The target is an ApaG domain-containing protein.

Target sequence: MHQDIERFLNLRRQPAQLTVEEAARNLGFSPHDIPILVAKGMLKPLGHPPANAQKYFLTAALDQLHSDEKWFSKARDTLYAHWRYKNGRKRTNSANGHSSVSENPLMR

Starting binder sequence: MNKEELYKEVLDIFVEAYRPGKKSEEELREEGVREMVENGISEEDARRIYEIYVSSSPEEREEALKRIEKLLEEYLRRAAQ

Computed backbone of the complex, before any changes:
């Protein structure tokens, strides 16, 4: 009973455009993943936003991706490659004994 | 350094440049060009690569990245001679 009402309300209340955080939740990524996918052309923000501006996404376009396994596989591989590169590119500034830098776990 | 590694470093520059922040477009350009130069790309090529990327629309982004990849290939061939 209550679950049917909540499901019904969710279907009626989706905004037409989403922020980065909302797009991440819609697609099942973290907000940190979205800029990576945008930079590689896998997600297309609305308009022509300047580099430092917030990005917005059309909800209907994101919803169409939900059944696209090829897109999600490519997106996940893109994110794996990005994190593998970031983790593998350790900077020498973390080599000294001071605790000014945290180590990140390696991703595969 | 091979093409794939250089291309990934260049892509990371753009990922960081396009997240929301307080830096001006000029500051972002200067940082991106400097990072490309630190990876061995000439300043002239770094400026051209940055402009190709930031002038592209979301619809043009994949084509722009293909152009950038070709420039990096040409650079690496010249650097190997």
């Amino acid at each position: 009973m209550h679950q049917d009402i909540e499901r019904f309300l969710n279907l009626r209340r989706q905004p037409a455009q989403l922020t980065v955080e909302e797009a991440a939740r819609n697609l099942g990524f973290s907000p940190h993943d979205i800029p990576i996918l945008v930079a590689k052309g896998m997600l297309k923000p609305l308009g022509h936003p300047p580099a430092n501006a917030q990005k917005y996404f059309l909800t209907a376009a994101l919803d169409q991706l939900h059944s696209d396994e090829k897109w999600f596989s490519k997106a996940r591989d893109t994110l794996y490659a990005h994190w593998r590169y970031k983790n593998g590119r350790k900077r020498t500034n973390s080599a000294n004994g001071h605790s000014s830098v945290s180590e990140n776990p390696l991703m595969r | 350094m091979n093409k794939e590694e250089l291309y990934k470093e260049v892509l990371d520059i753009f990922v960081e440049a396009y997240r929301p922040g307080k830096k001006s477009e000029e500051e972002l350009r200067e940082e991106g060009v400097r990072e490309m130069v630190e990876n061995g790309i000439s300043e002239e090529d770094a400026r051209r690569i940055y402009e190709i990327y930031v002038s592209s629309s979301p619809e043009e982004r994949e084509e722009a990245l293909k152009r950038i990849e070709k420039l990096l290939e040409e650079y690496l061939r010249r650097a190997a001679q």

All structures and binding effects here are computed rather than measured, so they may be mistaken.

Round 1 changes binder Asp12 to Met and Ser57 to Asn. Asp12, in helix 1, forms a salt bridge with target Lys86, while the loop residue Ser57 grazes target His48. The variant underperforms the start badly in silico and cannot be placed reliably on the target. Losing the charge pair is a plausible cause, though neither replacement is isolated.

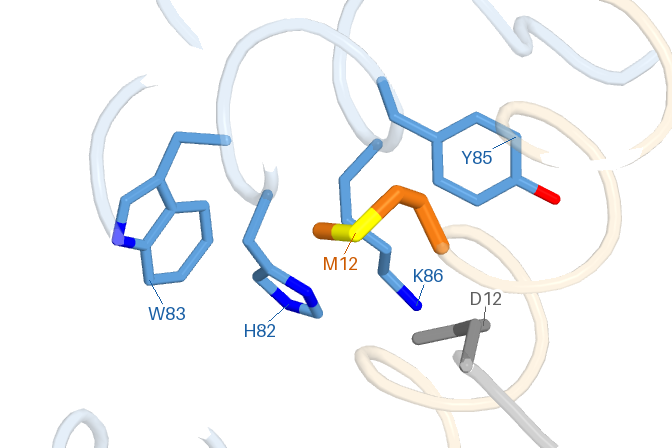
Binder Asp12 to Met near target His82, Tyr85 and Lys86, overlaid on the earlier pose, with the old side chain gray, the new one orange and target residues blue. Throughout, dashed lines are the polar contacts of just the one model drawn; the description keeps to bonds found in a majority of the models.

Round 2 pairs Val15 to Gly with Arg19 to Lys. From helix 1, Val15 rests against target Pro35, Ile36 and Ala39; the loop residue Arg19 brushes target Ala51 and Asn52. This design underperforms by a wide margin, and its binding position is uncertain. Glycine removes a nonpolar side chain and tends to loosen helices, which may account for part of the loss.

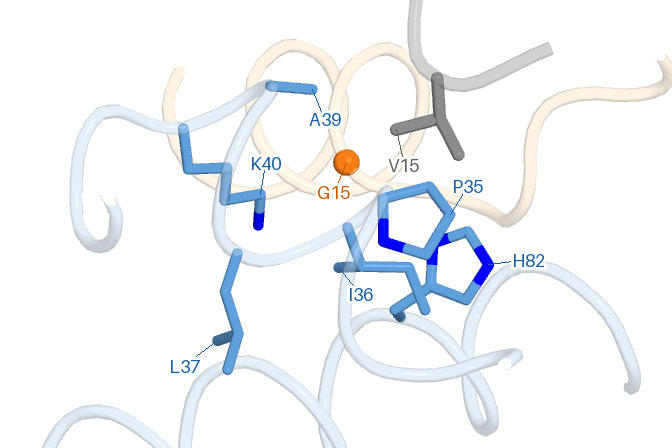
Val15 to Gly, overlaid on the earlier pose, near target Pro35, Ile36 and Ala39.

Round 3 tries Glu9 to Phe and Pro20 to Asn. Glu9, in helix 1, lies against target Tyr85 and pairs with target Arg89, and Pro20, in the loop, meets target Gln54. The result underperforms severely, with no dependable model of the complex. A lost salt bridge or a more flexible loop could be responsible.

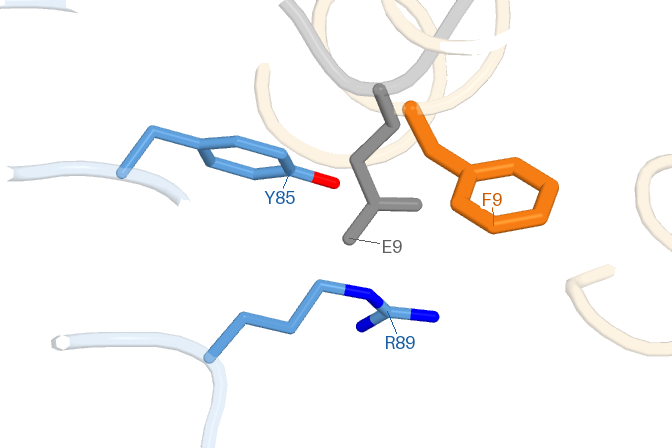
Glu9 to Phe, overlaid on the earlier pose, near target Tyr85 and Arg89.

In round 4, the replacements are Gly21 to Gln in the loop and Arg61 to Ser in helix 4. Gly21 skims target Asn52, and Arg61 leans on target Gly41. The pair greatly underperforms and yields no trustworthy placement. The loop may need glycine's backbone freedom, or serine may be too short to reach the target.

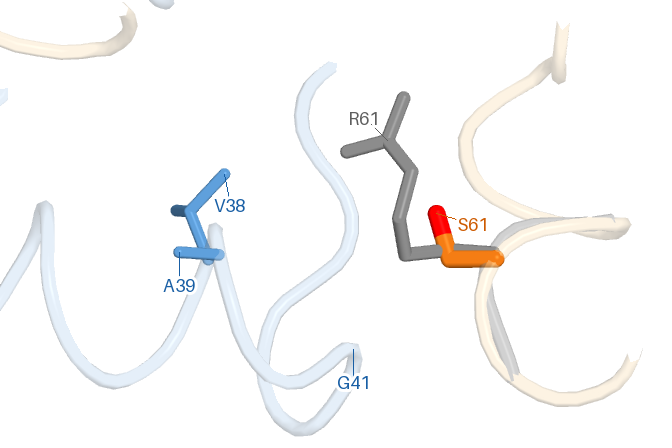
Arg61 to Ser, overlaid on the earlier pose, near target Val38, Ala39 and Gly41.

Round 5 combines Tyr18 to Trp with Gly21 to Tyr. Tyr18 ends helix 1, touching target Ala51 and making a backbone hydrogen bond to target Lys55; Gly21 sits by target Asn52. In silico the variant underperforms heavily. Its contacts are unresolved, but two larger side chains might crowd this turn.

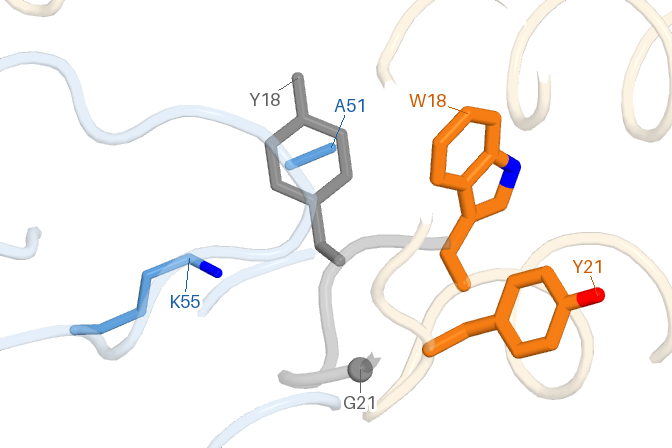
Tyr18 to Trp and Gly21 to Tyr, overlaid on the earlier pose, near target Ala51 and Lys55.

Round 6 makes one replacement, Arg19 to Phe, at a loop position in light contact with target Ala51 and Asn52. It underperforms sharply, leaving the binding mode unclear. Such faint original contacts do not explain so large a loss.

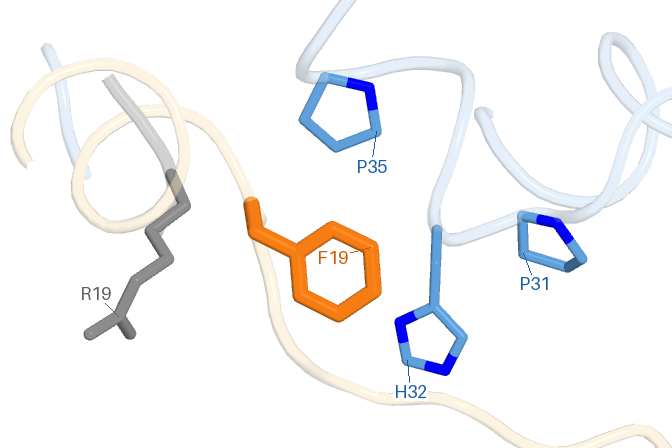
Arg19 to Phe near target Pro31, His32 and Pro35.

Round 7 changes Arg61 to Leu, where helix 4 meets target Gly41. The design underperforms by far and has no reliable docking position. Since the serine variant also fared poorly, arginine's length or charge may matter here.

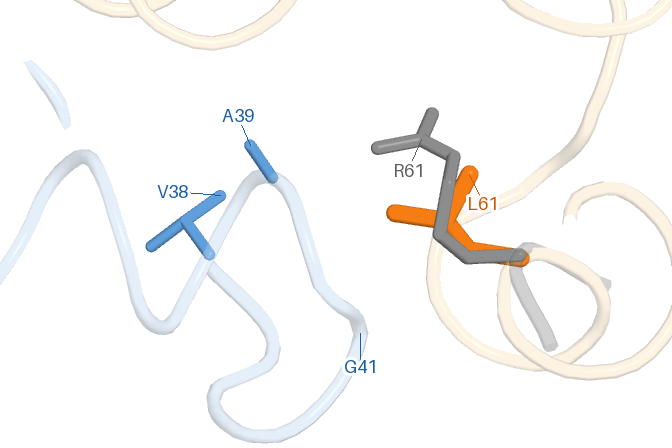
Arg61 to Leu near target Val38, Ala39 and Gly41.

Round 8, still built on the starting design, changes Lys8 to Met in helix 1, where the lysine lies against target Tyr85. It outperforms the start in silico and becomes the running best. Met8 contacts both His82 and Tyr85 of the target, and binder Gly21 gains a backbone hydrogen bond to target Asn52. A flexible, uncharged chain plausibly fits these rings better than lysine does.

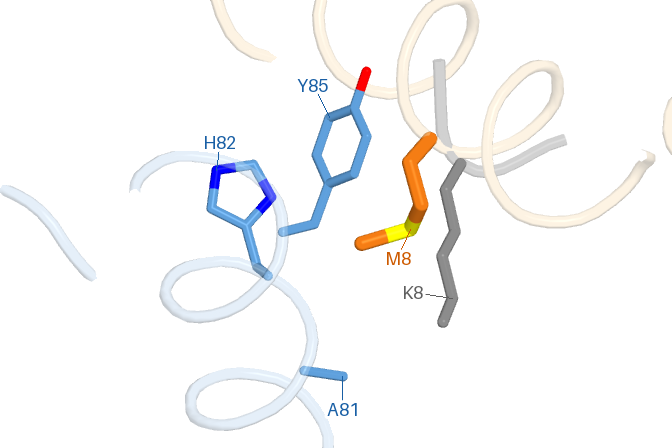
Lys8 to Met near target Ala81, His82 and Tyr85.

Round 9 brings Met8 to Asp and Tyr53 to Phe. Met8 spans target His82 and Tyr85, while Tyr53, in helix 3, touches target Ala39 and hydrogen bonds to its backbone. The combination underperforms the running best. Asp8 keeps only the Tyr85 contact, and Phe53 still touches Ala39 but has no hydroxyl to bond with. Binder Gly21 also loses its bond to target Asn52, and binder Glu62 its salt bridge to target Lys74. Any of these losses could contribute.

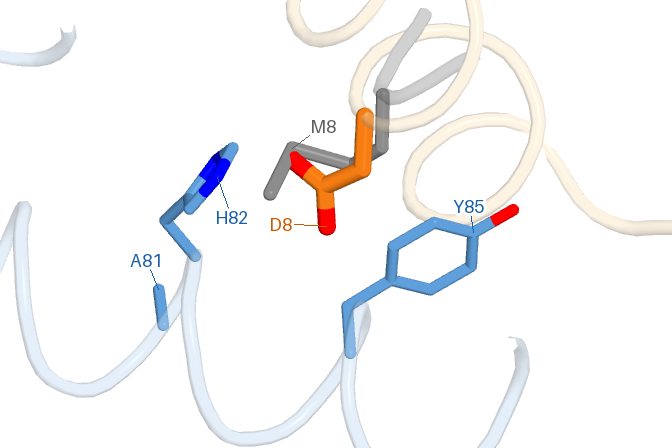
Met8 to Asp near target Ala81, His82 and Tyr85.

Round 10 tests Met8 to Asp alone, opposite the same two target rings. Performance is essentially unchanged, and Met8 stays. Asp8 gives up target His82, and binder Tyr18 loses contact with target Val38, at no evident cost. This points to Tyr53 to Phe as the liability in round 9. It also suggests that round 8 owed more to removing lysine's positive charge, near a basic stretch of the target, than to added packing.

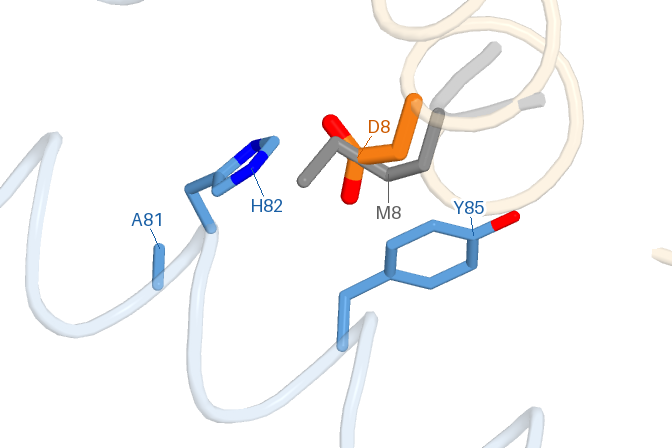
Met8 to Asp beside target Ala81, His82 and Tyr85.

Round 11 changes Leu11 to Gln in helix 1, where leucine rests on target Lys40. The variant performs on a par with the running best and is not kept. Gln11 hydrogen bonds to that lysine, apparently an even trade for nonpolar contact.

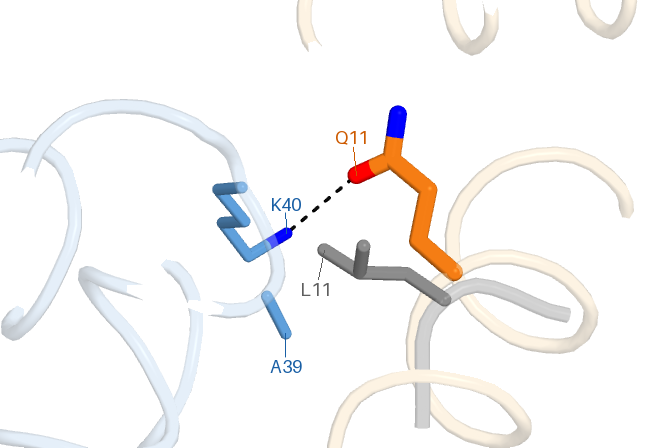
Leu11 to Gln near target Ala39 and Lys40.

Round 12 tries Glu5 to Asn, early in helix 1 and just within reach of target Tyr85. The two designs are about level in silico, so Glu5 remains. Asn5 is equally peripheral, which probably explains the indifference.

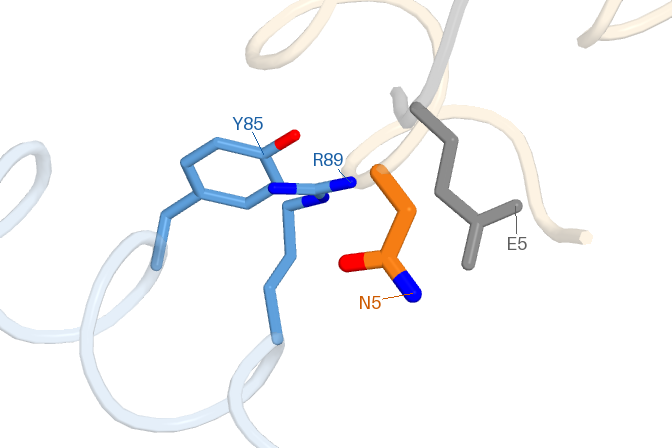
Glu5 to Asn near target Tyr85 and Arg89.

Round 13 joins Tyr18 to Leu with Glu59 to Gln. In the running best, Tyr18 contacts target Val38, Ala51 and Lys55, while Glu59, in helix 4, grazes target Lys44. The variant outperforms by a wide margin, and both replacements are carried forward. Leu18 sits among target Val38, Ala39 and Ala51 and preserves the backbone bond to Lys55; Gln59 remains marginal. Leucine's fit to this small nonpolar patch is an attractive explanation, although the two replacements are not separated.

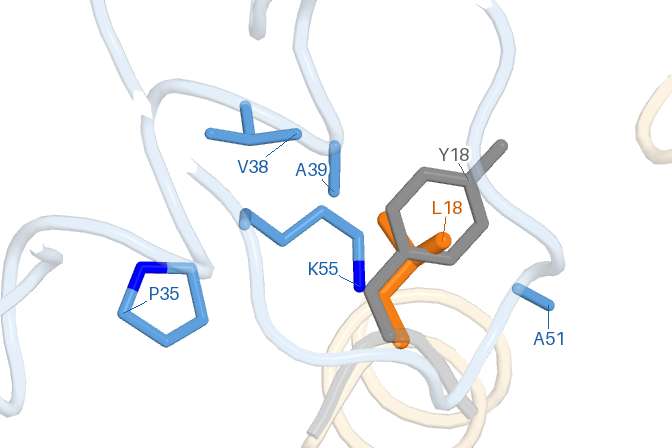
Tyr18 to Leu near target Val38, Ala39, Ala51 and Lys55.

Round 14 introduces Ala17 to Glu and Arg19 to Phe. Ala17, in helix 1, brushes target Ala51 and Asn52, and Arg19 now lightly meets target His32, Pro35 and Asn52. The design underperforms severely. Phe19 settles against target Pro35, Val38 and Lys55, but binder Asp12 loses target His82, binder Leu18 loses target Ala51, and the bond between the backbones of binder Gly21 and target Asn52 disappears. The new ring may pull the loop out of position, which would also fit round 6.

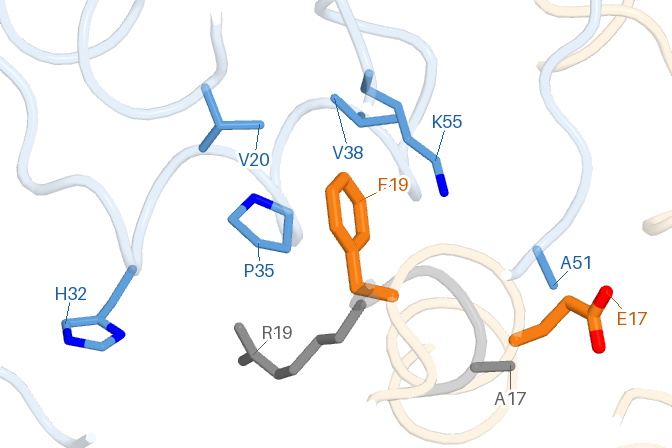
Arg19 to Phe and Ala17 to Glu near target Pro35, Val38, Ala51 and Lys55.

Round 15 changes Leu18 to Ala and Pro20 to Ile. Leu18 covers target Val38, Ala39 and Ala51, and Pro20 lies against target Ala53 and Gln54. The pair greatly underperforms in silico, and no convincing complex emerges. Alanine may leave the patch underfilled, while losing proline may relax the loop.

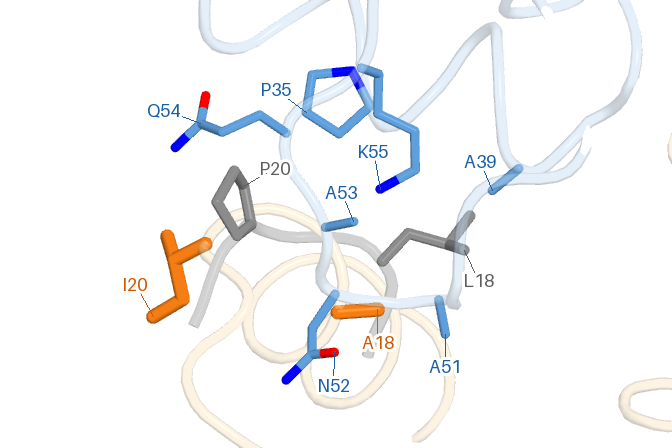
Leu18 to Ala and Pro20 to Ile, overlaid on the earlier pose, near target Ala39, Ala51, Ala53 and Gln54.

Round 16 makes Leu11 to Ile in helix 1 and Leu65 to Phe in helix 4. Both leucines press on target Lys40. The variant underperforms heavily. Both new residues still reach that lysine, as binder Arg61 now does, and binder Glu5 closes on target Tyr85. However, binder Val15 and Glu62 lose target Ala39 and Gly41, respectively. Altered branching or bulk may shift the helices, even though both positions stay hydrophobic.

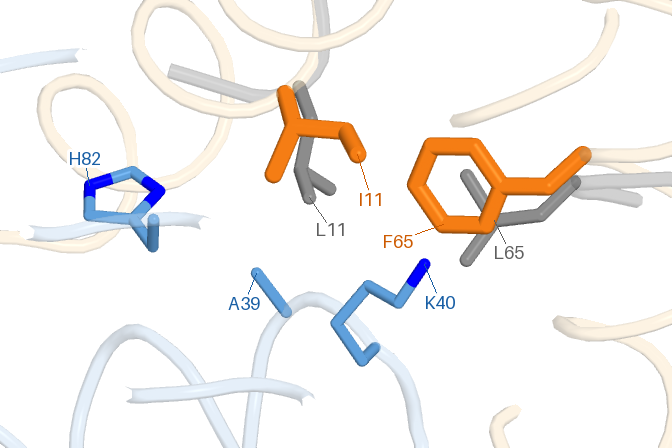
Leu11 to Ile and Leu65 to Phe near target Ala39, Lys40 and His82.

Round 17 combines Glu9 to Leu with Gln59 to Glu. Glu9 touches and hydrogen bonds to target Tyr85 and forms a salt bridge with target Arg89; Gln59 only skims target Lys44. This design outperforms the running best in silico and takes its place. Leu9 hardly reaches Tyr85, whereas Glu59 now lies against Lys44, perhaps drawn by its opposite charge. The contacts do not clearly explain the gain or assign it to either replacement. Binder Val15 and Glu62 lose the same contacts as in round 16, so those losses alone are unlikely to explain that earlier drop.

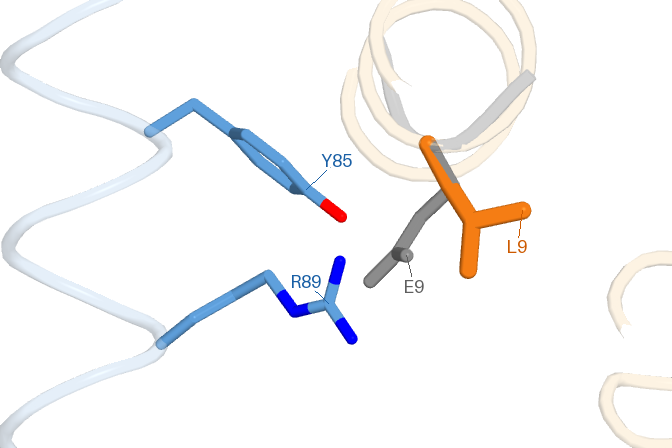
Glu9 to Leu near target Tyr85 and Arg89.

Round 18 applies Met8 to Asp and Tyr53 to Phe to this new background. Met8 again contacts target His82 and Tyr85, and Tyr53 bonds to the backbone of target Ala39. The variant underperforms and is set aside. The His82 contact and the Ala39 hydrogen bond vanish, as do binder Gly21's bonds to target Asn52 and binder Glu59's contact with target Lys44. Binder Val54 and Pro58 gain contacts with target Ala51 and Pro45, respectively. Given round 10, the missing tyrosine hydroxyl is the likelier cause.

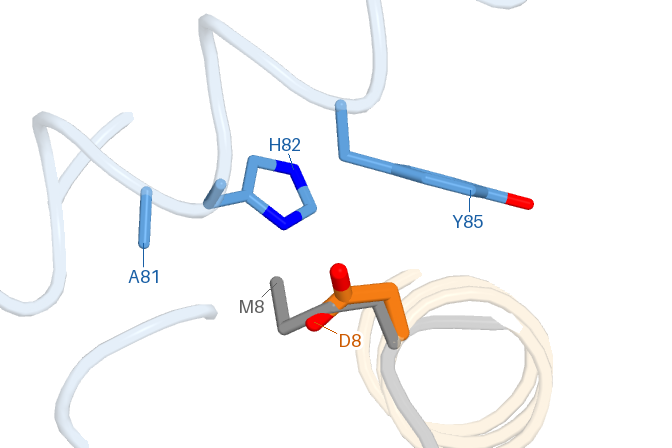
Met8 to Asp near target Ala81, His82 and Tyr85.

The best design overall comes from round 17 and far outperforms the start in silico. It carries Lys8 to Met, Glu9 to Leu and Tyr18 to Leu, with position 59 back at its original glutamate.

Final binder sequence: MNKEELYMLVLDIFVEALRPGKKSEEELREEGVREMVENGISEEDARRIYEIYVSSSPEEREEALKRIEKLLEEYLRRAAQ

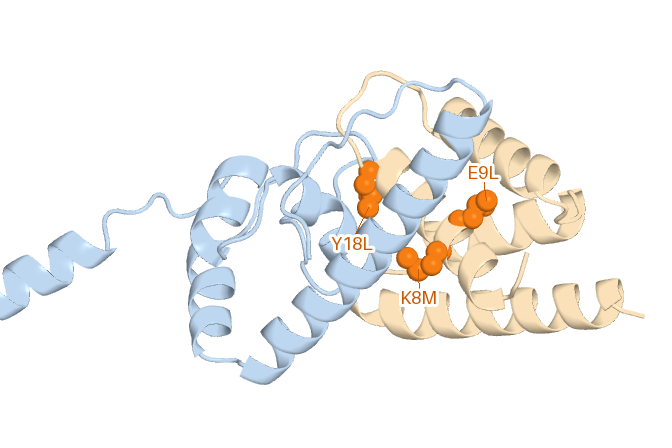
The whole final complex, with the target pale blue, the binder pale orange and side chains that differ from the start as orange spheres.

The predictions favor a binder whose first helix presents medium-sized nonpolar side chains: Val15 against target Pro35 and Ile36, and Leu18 against target Val38, Ala39 and Ala51. Acidic residues at binder positions 12 and 16 pair with target Lys86. Opposite target Tyr85, position 8 does better with Met or Asp than with Lys, and position 9 can do without its salt bridge. The favored loop retains Arg19, Pro20 and Gly21, with backbone bonds to target Asn52. Elsewhere, the binder's Tyr53 offers its hydroxyl to target Ala39, its Arg61 reaches target Gly41, its Leu11 and Leu65 meet target Lys40, and its Glu59 meets target Lys44. Binder position 5 tolerates Asn, and position 11 tolerates Gln.

In the binder, the predictions disfavor Phe at 19, Leu at 61 and probably Phe at 53. With less certainty, because the replacements came in pairs, they also argue against removing the charge at 12, Gly at 15, Ala or Trp at 18, replacing Pro20 or Gly21, and combining Ile at 11 with Phe at 65.